Q: The target is a polymorphic toxin type 30 domain-containing protein from Actinomycetes.

Target sequence: MRALKPDPNGGAQKGIEYKRKDPETGNTVRLRVHDKDGTAPEGSNAANGDVYRISIGGRYQDEAGNLYHRQVHNPNSPNYNAAAANRTHIPWPSQHPLPY

Starting nanobody, numbered sequentially: EVQLQASGGGLVQAGGSLRLSCAASGRTFSVFSMAWFRQAPGKEREFVTAINIIGSVLSYTDSVKGRFTISRDNAKNTVYLEMNSLKPEDTAVYYCATSLLVFPRNPRDPEKYQYWGQGTQVTVSS

Predicted complex (target, then binder):
Amino acid sequence: MRALKPDPNGGAQKGIEYKRKDPETGNTVRLRVHDKDGTAPEGSNAANGDVYRISIGGRYQDEAGNLYHRQVHNPNSPNYNAAAANRTHIPWPSQHPLPY
Amino acid sequence: EVQLQASGGGLVQAGGSLRLSCAASGRTFSVFSMAWFRQAPGKEREFVTAINIIGSVLSYTDSVKGRFTISRDNAKNTVYLEMNSLKPEDTAVYYCATSLLVFPRNPRDPEKYQYWGQGTQVTVSS
Repeated sequence: MRALKPDPNGGAQKGIEYKRKDPETGNTVRLRVHDKDGTAPEGSNAANGDVYRISIGGRYQDEAGNLYHRQVHNPNSPNYNAAAANRTHIPWPSQHPLPY
Repeated sequence: EVQLQASGGGLVQAGGSLRLSCAASGRTFSVFSMAWFRQAPGKEREFVTAINIIGSVLSYTDSVKGRFTISRDNAKNTVYLEMNSLKPEDTAVYYCATSLLVFPRNPRDPEKYQYWGQGTQVTVSS
């Protein structure tokens, strides 16, 4: 676990990262938790509050456990999906204390 | 592909304490939540508590609040259940289980957990 640095361009100012490597495949598993990102699209989960985000081998997980391509957020990719990109920035449940 | 080994059970007098361990091995890279359930003879399996990889305690069942404490050692892929002020009604086989979700919506529902250990017996005598 490590603390994330504040984004000098107005993005997230607080956060943590957990990182693990699958020894069998070499894939990286990342969990990031961070506060409101002022650079995120207006109306998005990340623009509205604290979120967490999980990637497994570069693919992103939504709240139900579905996995999306690493390019899900990229409008120039055939894998682009704006709704899924937003869902993979999962709002932190307010009943649980933030880890930072 | 995940193996769970629960240990630390035994026989203890009412008012006593036990510490259970559940160690995960195998393909543990996407195990994000771990839970304890228990089952007494003739009863349905009951949720006890769960914790996620961040260290957020997801819930405690009401009958154990203030007496049981869950904790996690991520370096060892192990969760612990510190059980204090034990009562005869705590007598059960204690099972650990795992989920791929950091915050399962229904953490008390056993169907939300993909892998299960064999359990460890806890017996509390008067």

A: Every structure and binding effect discussed here is computed, and none is measured.

Q: How is the binder edit F32Y classified for predicted affinity: enhancing, neutral or detrimental?

A: Detrimental. In CDR1, Tyr32 lies against target Val29 and Ile54 just as Phe32 does, but binder Arg105 loses its salt bridge to target Glu63. The added hydroxyl may suit this greasy patch poorly. The starting design remains the template, the best so far and the base for each round.

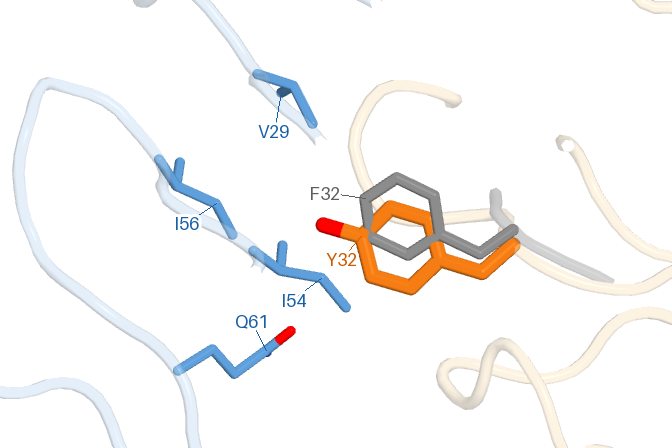
F32Y, with the old side chain gray, the new one orange, and target Val29, Ile54, Ile56 and Gln61 blue. Dashes in these pictures mark polar contacts in a single prediction; some don't hold up in repeat predictions, and the text doesn't count them.

Q: What's the predicted binding outcome of R27K, T28E and F32R?

A: A reduction. CDR1 gives up Arg27's salt bridges to target Asp22 and Glu24, Thr28's backbone hydrogen bond to target Arg20, and Phe32's hydrophobic contacts. None of the replacements finds a lasting partner, and the template stays.

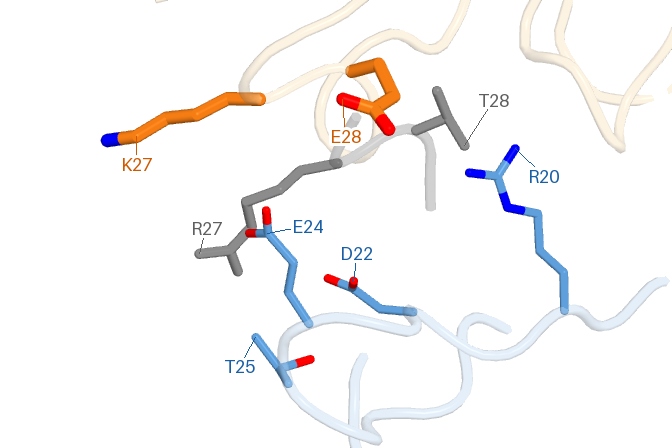
T28E and R27K beside target Arg20, Asp22, Glu24 and Thr25.

Q: Any expected binding benefit from S30P, F32Y and R105F?

A: None. They're a large liability, and no reliable bound arrangement emerges. In the template, Ser30 grazes target Ile56, Phe32 covers a hydrophobic patch and Arg105 pairs with target Glu63. Proline might distort CDR1, but the blame can't be apportioned.

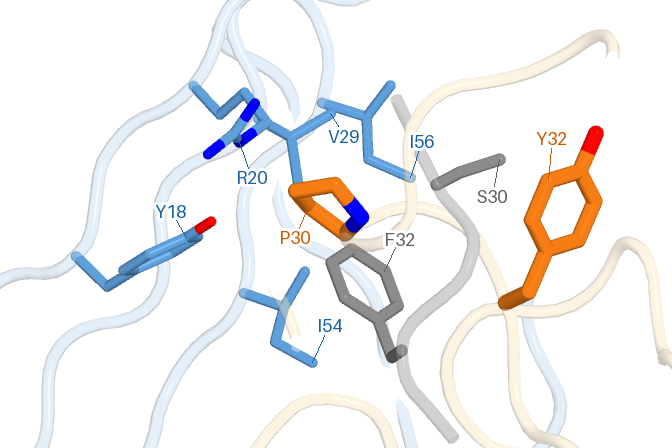
F32Y and S30P with target Tyr18, Arg20, Val29, Ile54 and Ile56.

Q: Good or bad for modelled binding: F32L with R105P?

A: Good, and this becomes the template. Leu32 keeps target Ile54 but lets go of Val29, while Pro105 in CDR3 forfeits the Glu63 salt bridge, which is evidently dispensable here. These losses don't explain the gain. Proline may stiffen the loop helpfully, though neither edit is tested alone.

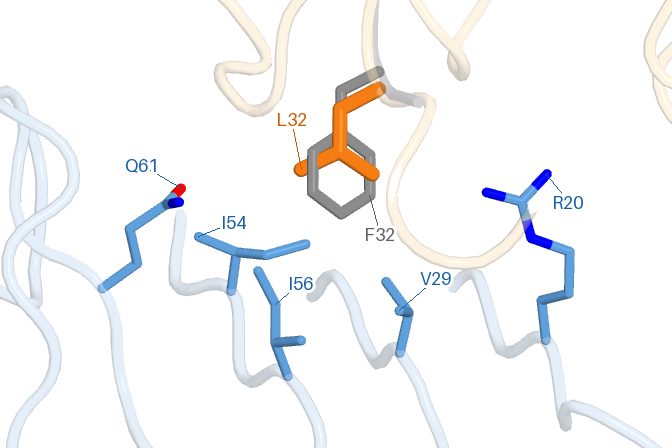
F32L near target Val29, Ile54 and Ile56.

Q: Is the V31I, L32W variant predicted to enhance binding?

A: No, it reduces binding and is dropped. Val31 brushes target Arg20, whereas Ile31 makes no stable contact. Trp32 leaves target Ile54 for Tyr18, Val29 and Leu31. Binder Phe29 loses target Ile56, and binder Leu100 its backbone hydrogen bond to target Gln61, suggesting that the added bulk displaces neighbours.

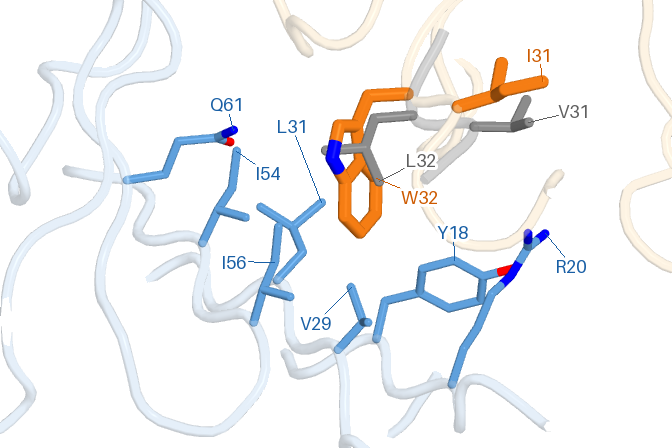
L32W and V31I with target Tyr18, Arg20, Val29, Leu31 and Ile54.

Q: How would you classify the computed effect of F29D on affinity?

A: Enhancing, so it joins the template. In CDR1, Phe29 rests against target Asp22, Val29 and Ile56. Asp29 loses Val29 but adds hydrogen bonds to target Thr25 and Asn27, which seem to outweigh having Asp22's negative charge nearby. Binder Ile53 and Ile54 also gain contact with target Leu31 and Tyr18, respectively.

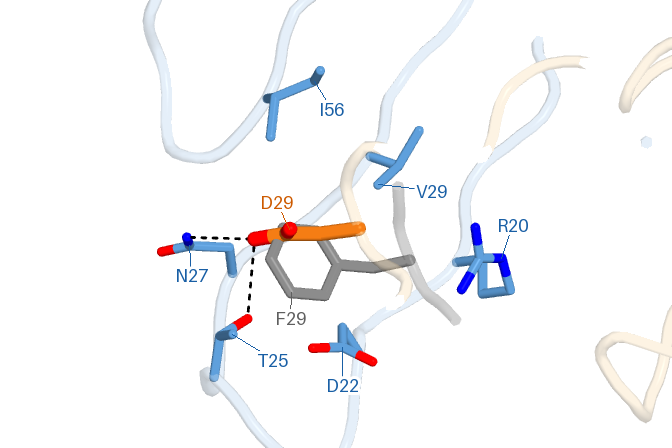
F29D among target Asp22, Thr25, Asn27, Val29 and Ile56.

Q: What happens to predicted binding with G26E, L32Y and I53G?

A: It falls sharply, with no trustworthy placement of the binder. In the unchanged template, Gly26 skirts target Asp22 and Glu24, Leu32 meets target Ile54, and CDR2's Ile53 meets target Tyr18 and Leu31. Charge repulsion at 26, a hydroxyl at 32 and lost packing at 53 are all plausible causes.

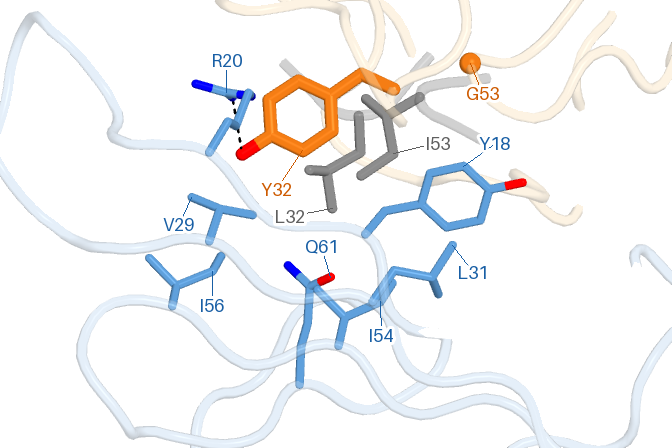
L32Y and I53G with target Tyr18, Val29, Leu31 and Ile54.

Q: Any predicted benefit from T28K and D29Y?

A: None, the pair is a liability. Lys28 loses Thr28's backbone hydrogen bond to target Arg20. Tyr29 touches only target Asp22, abandoning the bonds to Thr25 and Asn27. That fits a preference for a small polar residue at 29, though the lysine may share the blame. The template holds.

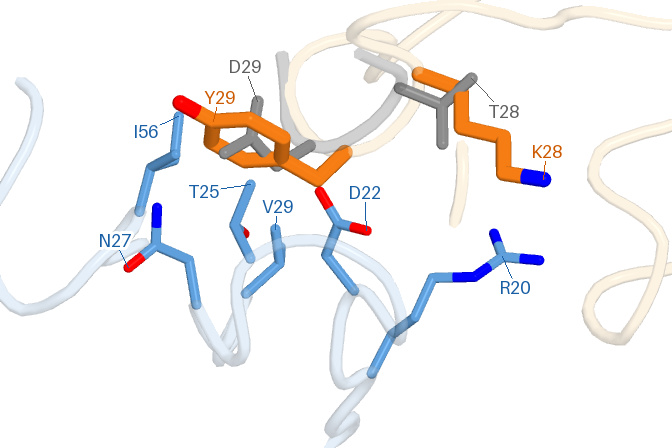
D29Y and T28K near target Arg20, Asp22, Thr25 and Asn27.

Q: Is F103L expected to be good or bad for binding?

A: Bad, so the template keeps Phe103. Both residues reach from CDR3 to target Tyr52, Trp92, Pro93 and His96, but leucine probably fills this ring-lined site less well. CDR1's contacts also rearrange, with Thr28 losing its bond to target Arg20.

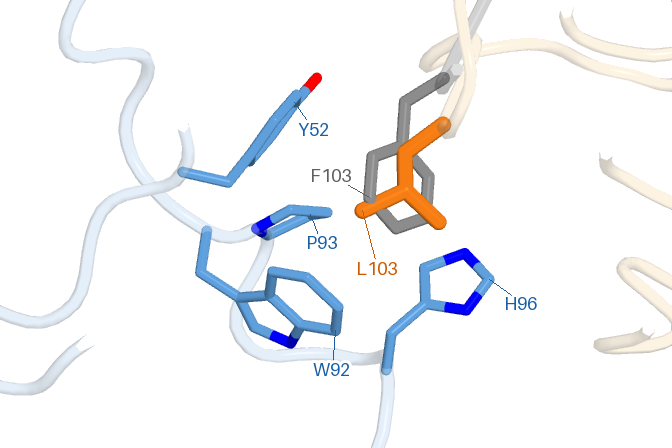
F103L against target Tyr52, Trp92, Pro93 and His96.

Q: Does R27N with T28K enhance binding in the predictions?

A: No, it weakens binding and isn't kept. Arg27 leans on target Thr25, which the shorter Asn27 only skims. Lys28 retains the backbone bond to target Arg20 and adds one to Asp22. However, binder Ile53 loses target Leu31 and binder Val57 its backbone bond to target His96, so the cost may lie farther away.

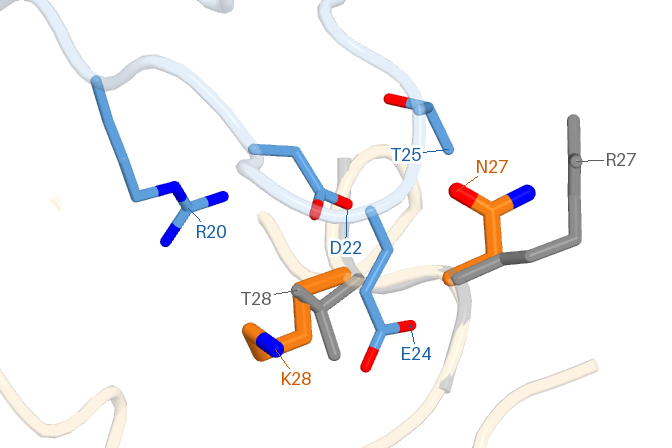
T28K and R27N alongside target Arg20, Asp22, Glu24 and Thr25.

Q: Is F103Q enhancing, neutral or detrimental for modelled affinity?

A: Strongly detrimental, leaving the template as it is. Gln103 still touches target Tyr52, Trp92 and Pro93, and hydrogen-bonds to His96. In this setting, that bond apparently can't replace phenylalanine's broad hydrophobic face.

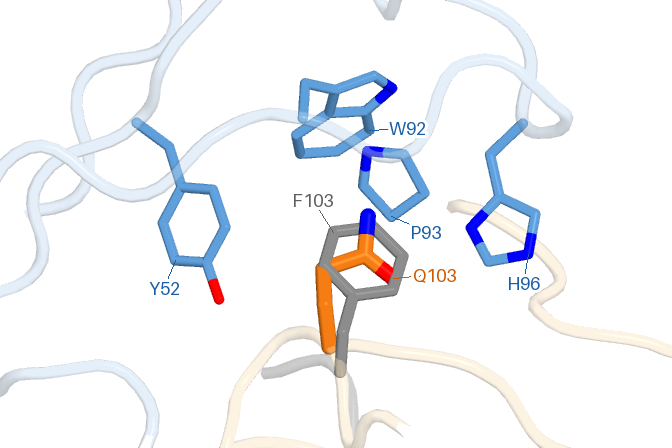
F103Q with target Tyr52, Trp92, Pro93 and His96.

Q: What's the computed binding outcome of L32F, S56Q and F103Q together?

A: An improvement, and all three enter the template. The binder shifts on the target. Phe32 spans target Val29, Ile54 and Ile56, where Leu32 reaches only Ile54. In CDR2, Ser56 grazes target Trp92, and Gln56 extends that light touch to Pro97, Leu98 and Pro99. Gln103 leaves target Tyr52 but sits against Trp92 and Pro93 and bonds to His96. Since F103Q alone is harmful, the other edits or the new orientation presumably accommodate it.

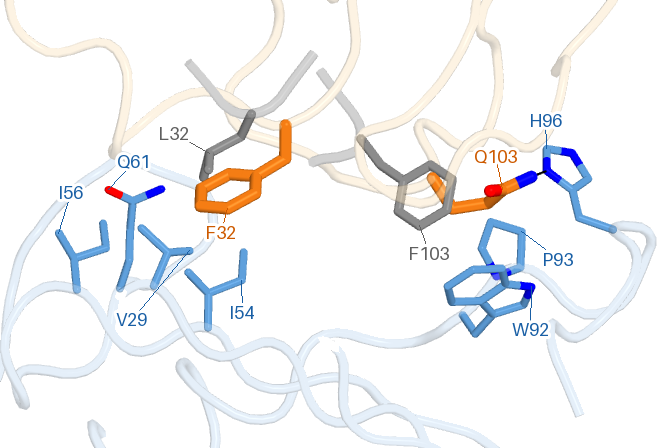
F103Q and L32F with target Val29, Ile54, Ile56, Trp92, Pro93 and His96.

Q: Is any binding benefit predicted from I53V and L101E?

A: None. They're a severe liability, giving no dependable complex. The template retains Ile53 against target Tyr18 and CDR3's Leu101 against target Glu63. Valine shortens the first contact and glutamate would bring like charges together at the second, so either could be responsible.

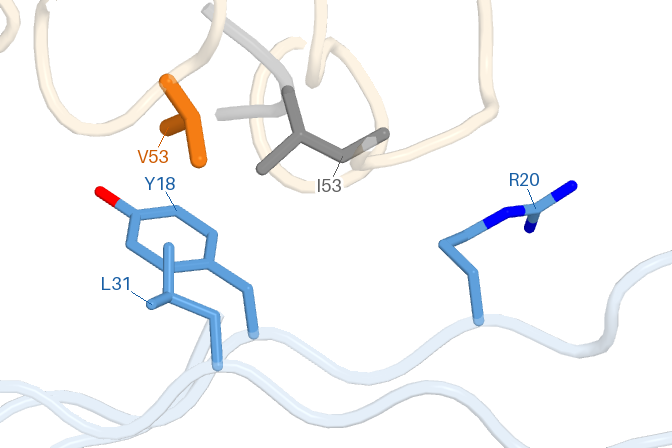
I53V near target Tyr18, Arg20 and Leu31.

Q: Good or bad for predicted binding: L100V and L101R?

A: Very bad, and both are discarded. Leu100 and Leu101 nestle against target Ala64 and Glu63, respectively, while their replacements only brush the surface. Arg101 forms no salt bridge with Glu63, suggesting that close fit matters more here than opposite charge.

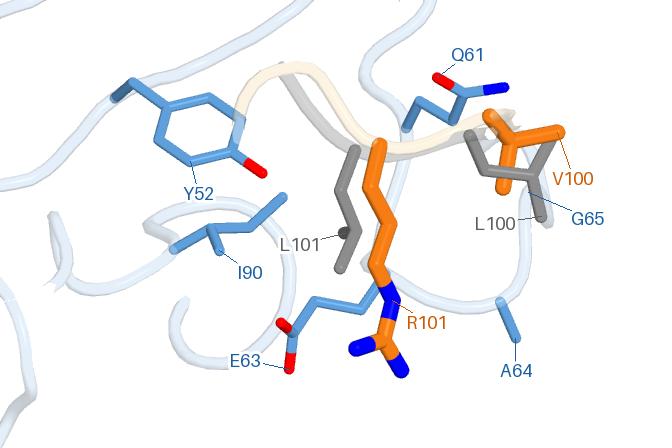
L100V and L101R by target Tyr52, Gln61, Glu63, Ala64 and Gly65.

Q: Is the R27Q, N52R, P105Q variant expected to bind better?

A: No, far worse, with no credible binding geometry. Arg27 lightly touches target Thr25 and Leu67, and CDR2's Asn52 target Trp92. Pro105 now lies against target Pro93 and makes a backbone hydrogen bond to His96. Losing its rigidity or crowding in an arginine at 52 could each hurt. The template stands.

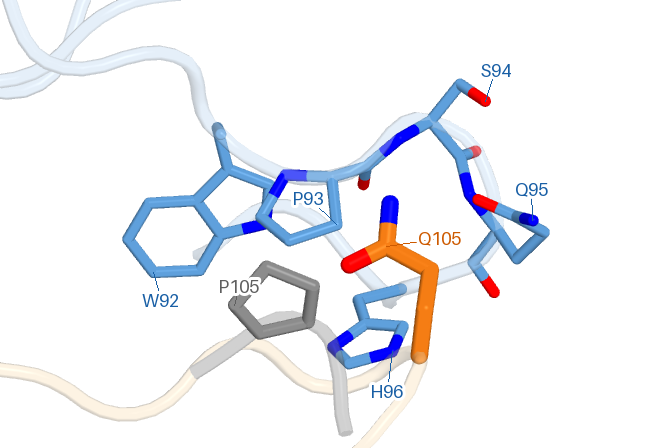
P105Q, with the variant laid onto the earlier design's pose, near target Trp92, Pro93 and His96.

Q: How do I54L and L100E classify for predicted affinity?

A: Detrimental. In CDR2, Leu54 keeps Ile54's contacts with target Tyr18 and Pro99, and trades Met1 for Ile16 and Leu31. Glu100 has only a glancing contact with target Ala64, where Leu100 fits closely, and framework Asn77 loses target Pro23. Weaker packing at 100 is a plausible cause, but it isn't isolated.

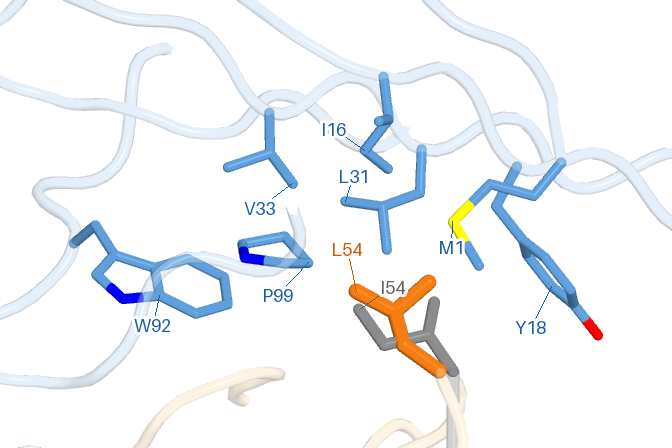
I54L among target Met1, Ile16, Tyr18, Leu31 and Pro99.

Q: Which design comes out best?

A: The template from round twelve, carrying F29D, S56Q, F103Q and R105P, with Phe32 restored. Its modelled interface is confident, and it is predicted to bind far better than the start.

Final sequence: EVQLQASGGGLVQAGGSLRLSCAASGRTDSVFSMAWFRQAPGKEREFVTAINIIGQVLSYTDSVKGRFTISRDNAKNTVYLEMNSLKPEDTAVYYCATSLLVQPPNPRDPEKYQYWGQGTQVTVSS

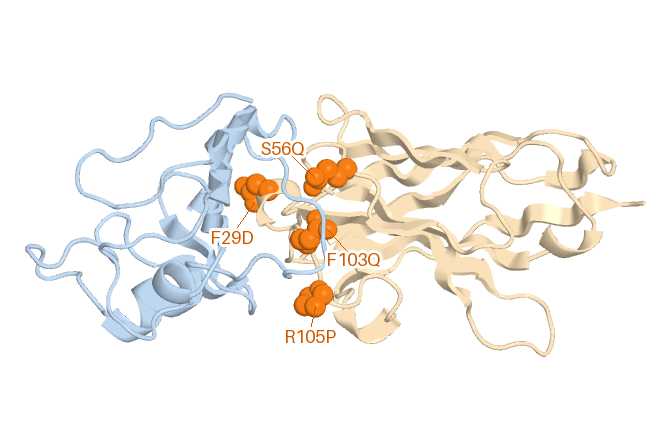
The final complex, with the target pale blue, the binder pale orange and side chains that differ from the start as orange spheres.

Q: What does this target want from a binder?

A: The predictions favor hydrophobic contact with hydrogen bonds around it. Binder Phe32 covers target Val29, Ile54 and Ile56, binder Ile53 and Ile54 meet target Tyr18, and binder Val102 contacts target Leu31, Tyr52, Ile54 and Trp92. Leucines at 100 and 101 suit target Ala64 and Glu63.

On the polar side, they favor aspartate at 29, bonding to target Thr25 and Asn27, while framework Asn74 and Asn77 hold target Arg20. The site around target Trp92, Pro93 and His96 takes proline at 105 and phenylalanine at 103, with glutamine at 103 favored only alongside Phe32 and Gln56.

They disfavor tyrosine at 32 and, on the evidence of combined edits only, tryptophan or arginine there, charged residues at 28, 100 or 101, and smaller side chains at 53.